The target is a spore germination protein from Bacillales. Its binding site combines a strand with nearby loops and parts of helices, and the binder is a nanobody. Nothing here was measured: all structures and effects on binding are computed predictions.

Target sequence: MNKWHEKDLDYIALGDSLTVGTGVPFWQQGFAERYLVESRRVLCRPVRFYKFAKNGATAGEILEISKSPCVEKAIREADIITITAGGNDLIRAARLFLQTKEIGILNKALKECTVNISALLTHIDALIAECEGPYIIRMINLYNPFSGTPQADSGVQKFNQHINSFSSYKNVKVADIYSVFKGREKELLSEDGIHPNARGYSLMEKTVSALGYSPLA

Starting nanobody: QVQLVETGGGSVQAGDSLTLSCAASERISDFNNMGWYRQVPGKEREPVAALLIYNNRANYADSVEGRFTISRDNAKNTMYLRMSSLKPEDTAVYYCAAEPNYVDVDKDIYWGQGTQVTVSS

Here is the predicted structure of the unmutated complex.
């Protein structure tokens, strides 16, 4: 069945190490590249791909990346955006807490991280709203790489309450990788015990794809 | 755009050592990943070694583990592959590869032009 040919779609992947695909050799695909392939298959249209991601980036650093002229231009033209952020913020905060035992450090880091994620989504929303076409934004919540640490899990769950609340934004859905990774960390994480392996990235992509493509398709 | 220039290839005998260099046009810190591939004529490029820049973690293909070492010098914007205990099977064109923090449309890995390594019996 022939379809009306429309313009190419743009997929913008913004984020940290998880968007980069850290945990597998860079000659293998992370979740963003897998999601690109699946998006092309499901939408039956050419999809251009822009990956704006930095290993080890905090939410604040990702916010600053999103404000560069090159990235802002890409966001204005985006049909699909995926976002990973906050994992490095929480890891850094957890390490500082273990050194100091000061719970206020964890609370402050969570607050700063959530403020920066909120600012990031607000920034994206303002830019993409300049175009009236359909679009989707897919945020990915956090798994807990430190299973067996109740305080770490509580912190991840509190952060995810904030991330999950962004599903109330127009055209935003959140992929729940926390739930799909829980209890499977040894299977899904690489040898560093922090970043996904190839199977983990495949499952991340499938979790994002399962959210569907409405209202884009 | 990112430019990668390999040097240090050549002909050696089995058991010898050789060090390849990859000079980058950008700072090493502007990359997420760097690494080495190799290609024998008539075959696809295969991975050899990779370096995750932010924590300096190296990964190696099984065939070279224990014999090859990937490293970097940030001041010189250069990545190295030190190859020891070379075998005739290591004969190939070696390519430097890099993934910058930001990538272009439809291109997320930059390649050098390659340098020949020939290992004689």
């Amino acid at each position: 069945m022939n379809k009306w040919h429309e313009k190419d779609l743009d997929y913008i992947a913004l984020g940290d190490s998880l968007t980069v695909g850290t945990g597998v050799p860079f000659w293998q695909q992370g979740f963003a590249e897998r999601y690109l392939v699946e998006s092309r298959r499901v939408l039956c249209r050419p999809v251009r791909f822009y990956k704006f991601a930095k290993n080890g980036a905090t939410a604040g650093e990702i916010l600053e990346i999103s404000k560069s002229p090159c990235v802002e231009k890409a966001i204005r033209e985006a049909d699909i955006i995926t976002i990973t952020a906050g994992g490095n913020d929480l890891i850094r905060a957890a390490r500082l807490f273990l050194q100091t035992k000061e719970i206020g450090i964890l609370n402050k880091a969570l607050k700063e991280c959530t403020v920066n994620i909120s600012a990031l989504l607000t920034h994206i929303d303002a830019l993409i709203a300049e175009c009236e076409g359909p679009y989707i934004i897919r945020m990915i919540n956090l798994y807990n790489p430190f299973s067996g640490t109740p305080q770490a899990d509580s912190g991840v769950q509190k952060f995810n309450q904030h991330i999950n609340s962004f599903s109330s934004y127009k055209n935003v859905k959140v992929a729940d990788i926390y739930s799909v990774f829980k209890g499977r960390e040894k299977e899904l994480l690489s040898e560093d015990g922090i970043h996904p392996n190839a199977r983990g990235y495949s499952l991340m992509e499938k979790t994002v794809s399962a959210l569907g493509y409405s209202p884009l398709a | 755009q990112v430019q990668l220039v390999e040097t240090g290839g050549g002909s050696v005998q089995a058991g010898d050592s050789l060090t390849l260099s990859c000079a980058a046009s950008e700072r090493i810190s502007d990359f997420n990943n760097m690494g080495w591939y190799r290609q024998v004529p008539g075959k696809e490029r295969e991975p050899v070694a990779a370096l995750l820049i932010y924590n300096n973690r190296a990964n190696y293909a099984d065939s070279v583990e224990g014999r090859f070492t990937i490293s970097r010098d940030n001041a010189k914007n250069t990545m190295y592959l030190r190859m020891s205990s070379l075998k005739p099977e290591d004969t190939a064109v070696y390519y430097c590869a890099a993934e910058p923090n930001y990538v272009d449309v439809d291109k997320d890995i930059y390649w050098g032009q390659g340098t020949q390594v020939t290992v004689s019996s």

Numbering runs sequentially along each chain, not by an antibody scheme. The nanobody's CDR3 lies along the target's F49–K54 strand, its CDR1, CDR2 and framework surround the target's T22–W27 loop, and CDR2 reaches the target's acidic E191 and D192. All edits are to the binder, each made on and compared with the best design so far.

The first trial, E99M, replaces a CDR3 glutamate that forms a salt bridge with target K51. With E99M, the binder is expected to bind about as tightly. Methionine only grazes target V20 and F26, suggesting that the bridge is dispensable. The edit is not kept.

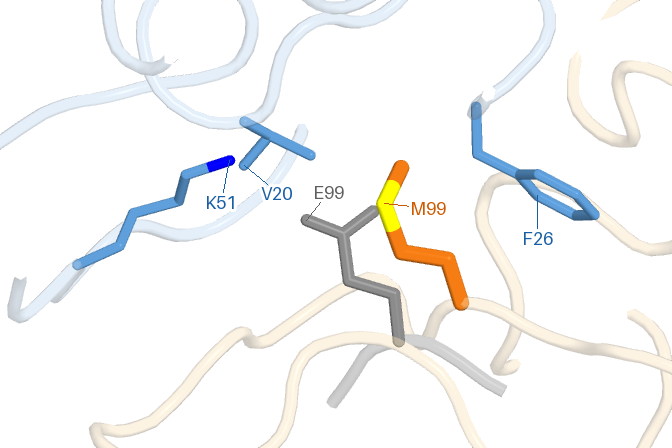
E99M beside target V20, F26 and K51, with the old side chain gray, the new one orange and target residues blue. Here and below, any dashes link polar atoms that lie close in one sampled model; some don't hold up in repeat predictions, and the text doesn't count them.

Y54E changes a CDR2 tyrosine resting on target N55, and V103T a CDR3 valine that lies against target K51 and pairs with its backbone. If both are introduced, the predicted verdict is impairment. No reliable pose emerges to explain why, and the starting design stays.

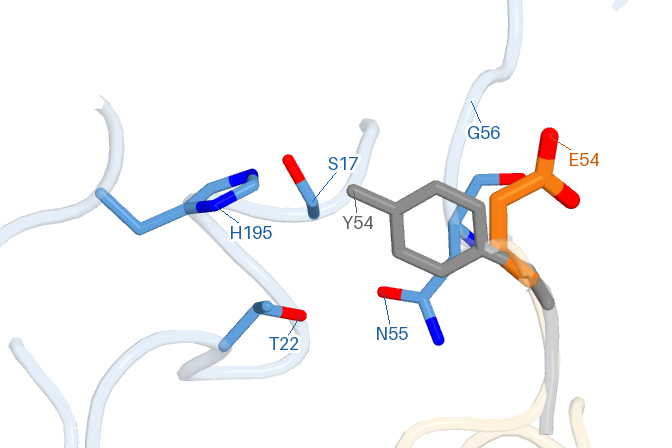
Y54E near target T22, N55 and H195.

R57Y replaces the CDR2 arginine that forms salt bridges with target E191 and D192. This variant is predicted to bind worse and is dropped. Its placement is uncertain, but a neutral ring plausibly suits the acidic patch less than a positive charge does.

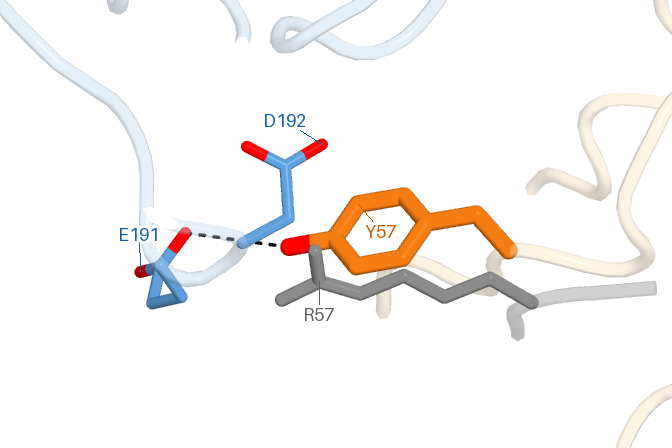
R57Y near target E191 and D192.

Next come N33Q in CDR1, N59D in CDR2, and V103I and D104R in CDR3. Beforehand, N33 touches target F26, N59 has no steady partner, V103 holds target K51, and D104 brushes target F49. Binding is expected to rise, making this the best design so far.

Q33 hydrogen-bonds to the backbone of target V24 and F26, perhaps thanks to its longer reach, and joins D59 against target P25. I103 still touches target K51 but pairs with the backbone of A53, while R104 skims target F52 and C70. No single edit can take the credit.

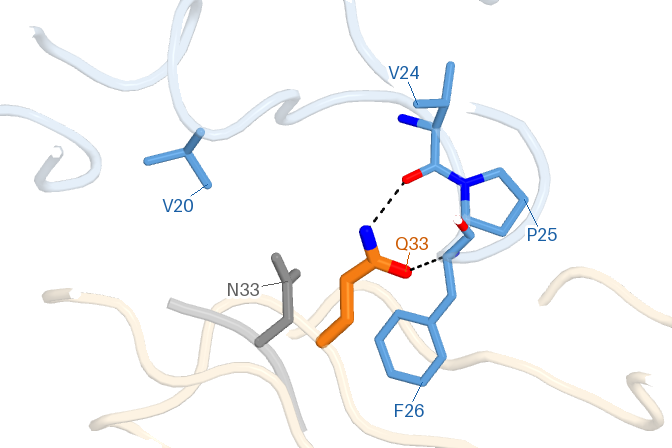
N33Q beside target V24, P25 and F26.

Q33E alters that loop-binding glutamine, alongside N55D, A97K and N101Y. Binder N55 grazes target D192, A97 sits against target F26, and N101 pairs backbones with target N55. The variant's modelled grip is far looser than before, and it is discarded. Without a dependable pose, the cause stays open.

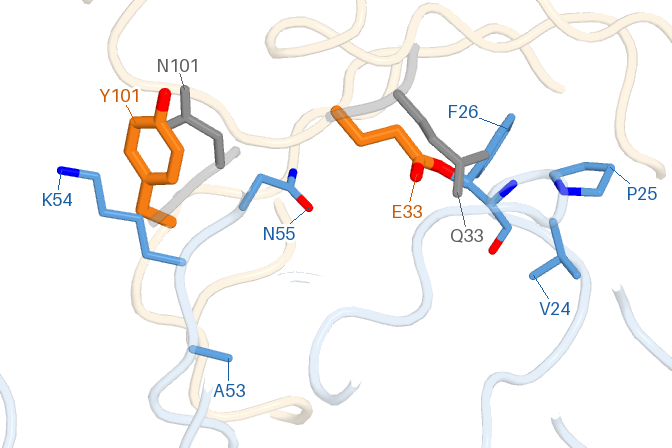
N101Y and Q33E with target V24–F26 and A53–N55.

G35N changes a CDR1 glycine just reaching target F26, and L52E a CDR2 leucine lying on target G23. The pair lowers predicted affinity and is not kept. Yet N35 meets target F26, and E52 touches target T22 and hydrogen-bonds to the G23 backbone. Stripping water from these polar groups may cost more than their contacts repay.

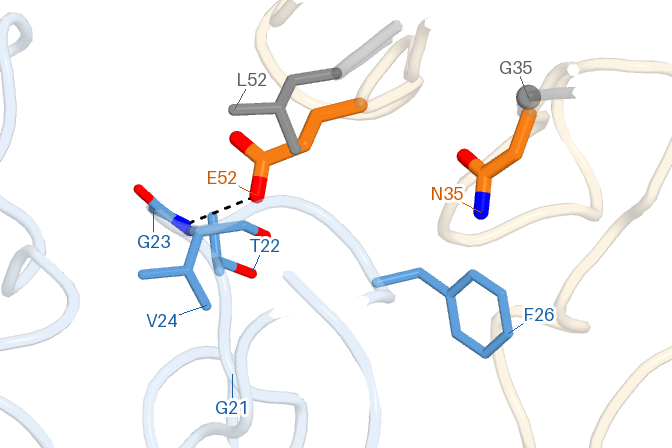
L52E and G35N near target T22, G23 and F26.

N32D, Q33D, R57S and I103V arrive together. The old residues contact, respectively, the target's V20 and N55, its V24–F26 stretch, its E191, and its K51 and A53. With these edits, the binder is expected to bind far less tightly, so they are dropped. The pose is unresolved, leaving the blame unassigned.

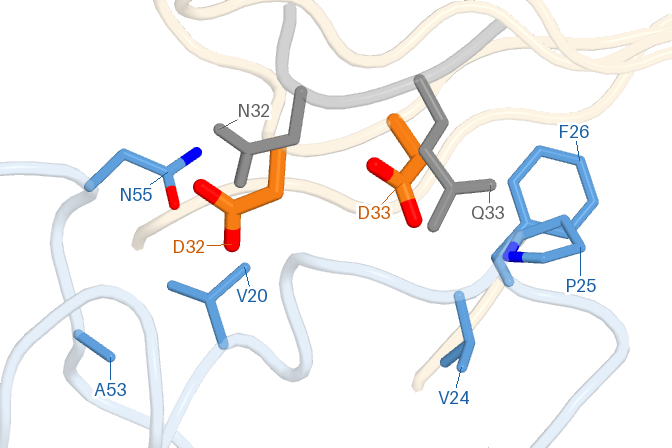
Q33D and N32D near target V20, V24, F26 and N55.

G35V adds bulk beside target F26, while I103E puts a charge where isoleucine meets target K51 and A53. The computed verdict is impaired binding, and neither edit stays. There is no trustworthy structure to show whether bulk or charge matters.

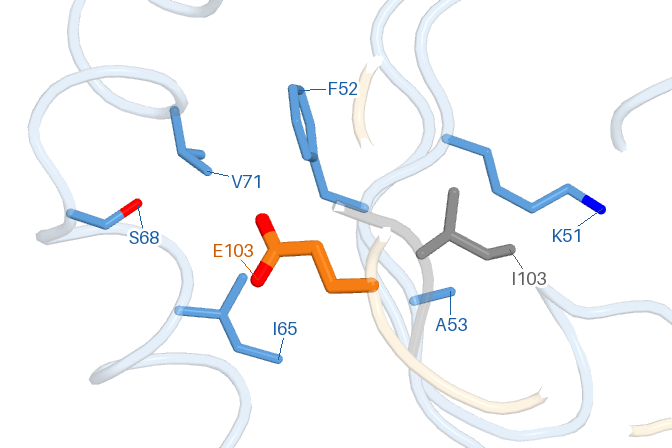
I103E near target K51, F52, A53 and I65.

L52F, on its own, replaces the leucine on target G23. The variant is predicted to bind better and becomes the best design so far. The ring spans target G23, V24 and P25, probably giving a better nonpolar fit to the loop. Elsewhere, binder Y54 gains a hydrogen bond to target H195, and binder E99 and I103 settle against target F26 and V20, respectively.

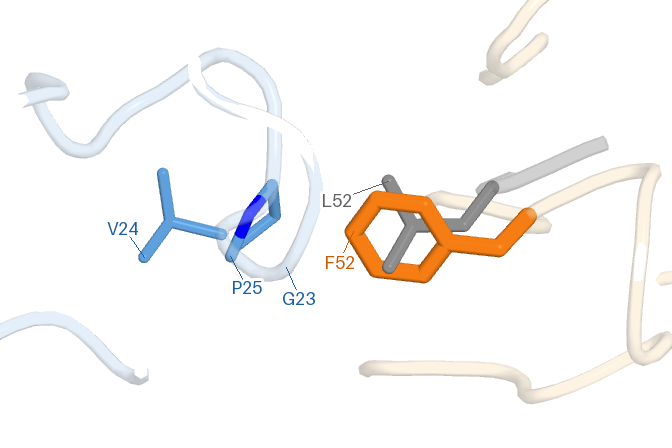
L52F beside target G23, V24 and P25.

In CDR3, E99L replaces the glutamate now against target F26, and V105G trims a residue whose backbone pairs with target K51. The model expects binding to rise, and both edits carry forward. L99 lightly touches target V20 and F26, and G105 keeps the backbone bond. Removing charge from a greasy spot may help, but E99M made little difference earlier, so the contacts leave the gain unexplained.

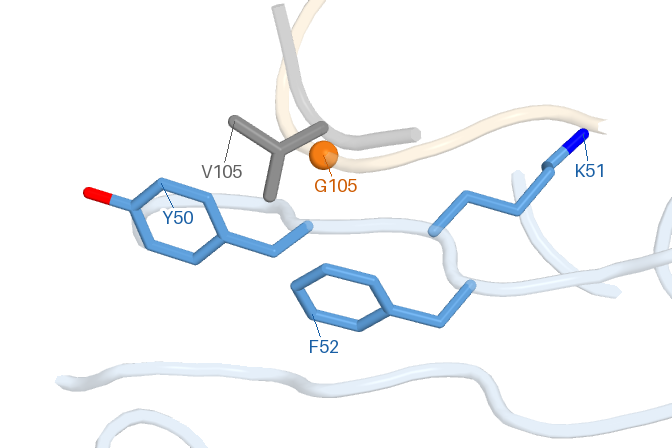
V105G alongside target Y50, K51 and F52.

A97K, L99G and I109V change CDR3 residues around target F26, while D108W removes a negative charge near the target's acidic E33. The predicted grip is about the same, and the set is not adopted. K97 rests on target F26, G99 and V109 merely brush it, and W108 finds target F49. Gains and losses may cancel.

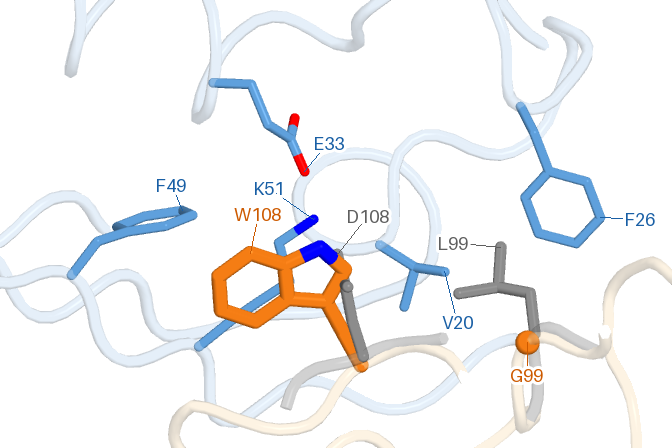
D108W and L99G with target V20, F26, E33 and F49.

L99R changes the leucine near target V20 and F26, while I103V, R104F and G105V alter residues along target K51–A53. Together they sharply lower predicted affinity and are rejected. The strand pairing survives, F104 meets target F52, C70 and V71, and R99 hydrogen-bonds to the backbone of target G21. Pressing arginine's charge against target V20 and F26 is one possible cost.

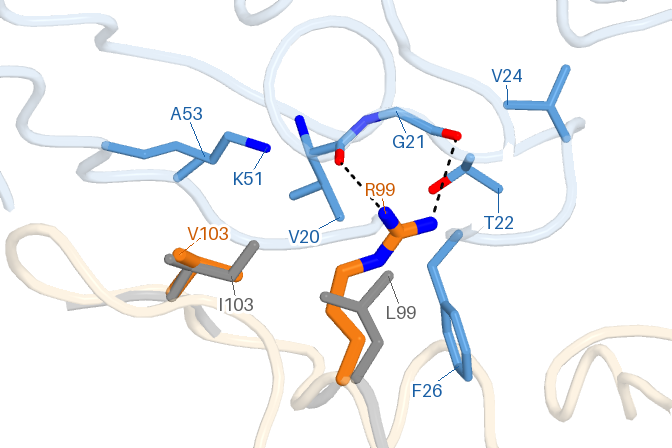
I103V and L99R near target V20, G21, F26 and K51.

F52I swaps the binder's ring over target G23–P25, and D106S changes a CDR3 aspartate against target Y50. With both, the binder is expected to bind about as tightly, so neither is kept. I52 touches the loop only lightly, S106 stays on target Y50, and binder D59 picks up target P25. In this combination, the ring appears replaceable.

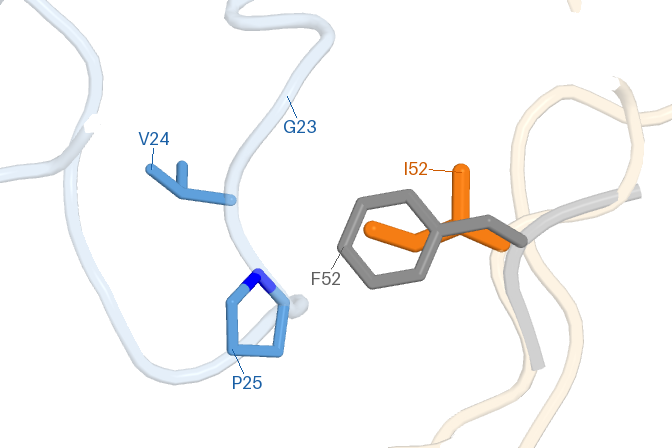
F52I beside target G23, V24 and P25.

Y102G removes a CDR3 ring lying on target K54 and I65, and D108E lengthens the acid near target E33. If both are introduced, the predicted verdict is severe impairment, and they are dropped. G102 scarcely reaches the target, and neighbouring N101 loses its backbone pairing with target N55. E108 gains a salt bridge to target K51 but remains near E33. Losing the ring is a plausible cause, though not tested alone.

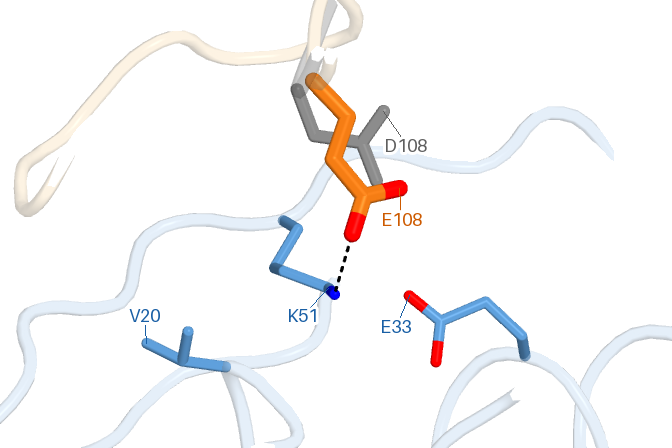
D108E near target V20, E33 and K51.

Y54W enlarges a CDR2 ring that touches target T22 and hydrogen-bonds to target D192. The variant is predicted to bind about as well, and tyrosine stays. Tryptophan only skims target T22, D192 and H195, so that hydrogen bond seems inessential.

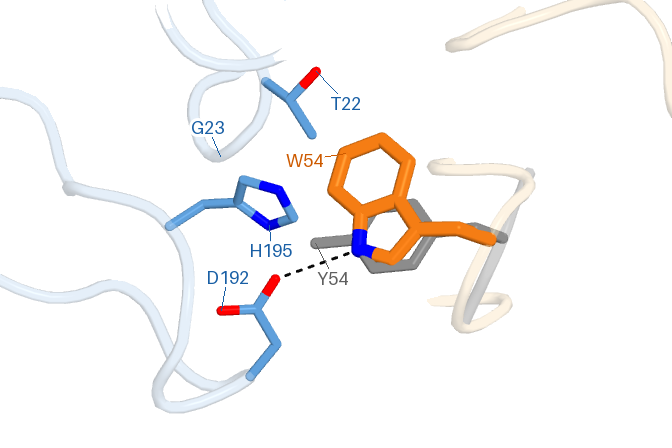
Y54W near target T22, D192 and H195.

Q33Y replaces the glutamine bonded to the backbone of target V24 and F26. The model expects binding to fall steeply, so glutamine stays. Tyrosine keeps the bond to target F26 but loses the one to V24, and binder F52 and R57 lose their contacts with target G23. The bulky ring probably disturbs how the loop seats.

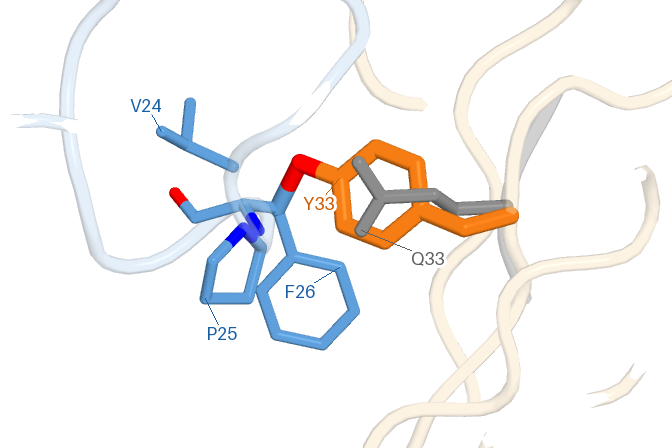
Q33Y beside target V24, P25 and F26.

D59N neutralizes an aspartate on target W27, and I103V shortens the side chain against target V20 and K51. The modelled grip is essentially unchanged, and the pair is not kept. N59 touches target P25 and W27, while V103 loses target V20 but keeps its strand contacts. Neither the charge nor the extra carbon looks crucial.

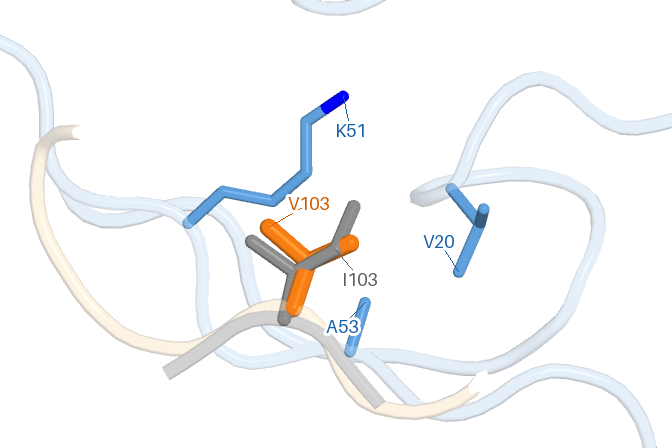
I103V beside target V20, K51 and A53.

F52V and Y54F alter CDR2 residues covering target T22–P25 and D192, while Y102H and I103T alter CDR3 residues on the target's strand, I65 and V20. These edits greatly lower predicted affinity and are discarded. V52 has no steady contact and F54 loses its hydrogen bond. H102 keeps its partners, and T103 trades target V20 for extra bonds to the strand's backbone. Lost nonpolar contact may outweigh those bonds.

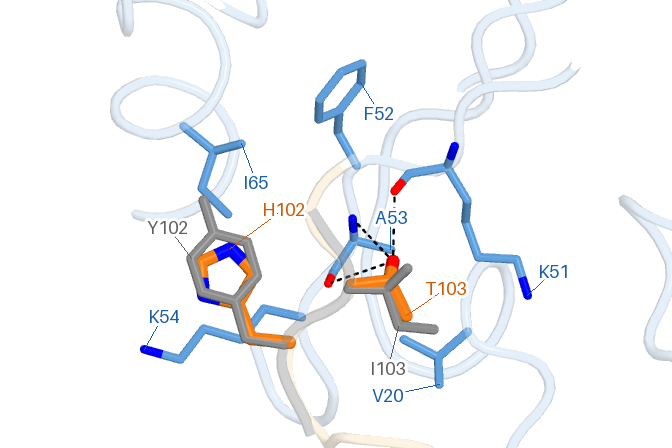
I103T and Y102H near target V20, K51, A53, K54 and I65.

The best design overall carries N33Q, L52F, N59D, E99L, V103I, D104R and V105G. It is predicted to bind far better than the start, with a confidently modelled interface.

Final nanobody: QVQLVETGGGSVQAGDSLTLSCAASERISDFNQMGWYRQVPGKEREPVAALFIYNNRADYADSVEGRFTISRDNAKNTMYLRMSSLKPEDTAVYYCAALPNYIRGDKDIYWGQGTQVTVSS

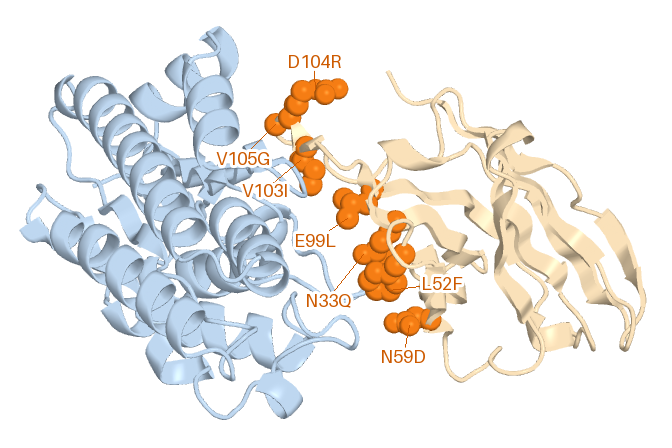
The final complex, with the target pale blue, the binder pale orange and side chains that differ from the start as orange spheres.

The predictions favor a binder that holds both the target's T22–W27 loop and its strand. At the loop, they favor glutamine at binder position 33 for backbone hydrogen bonds and a well-fitting nonpolar residue at 52, where phenylalanine beats leucine. Binder Y37, P47, A50, A97 and I109 cradle target F26 and W27, while arginine at 57 suits the acidic patch at target E191.

Along the strand, the favored binder pairs its backbone through positions 101, 103 and 105, with tyrosine at 102 and isoleucine or valine at 103. Positions 54, 59 and 99 allow some variation. The clearest thing to avoid is tyrosine at 33 or 57. Acids at 33, 52 or 103, threonine at 103, arginine at 99 and glycine at 102 are also suspect, though each was tried only alongside other edits.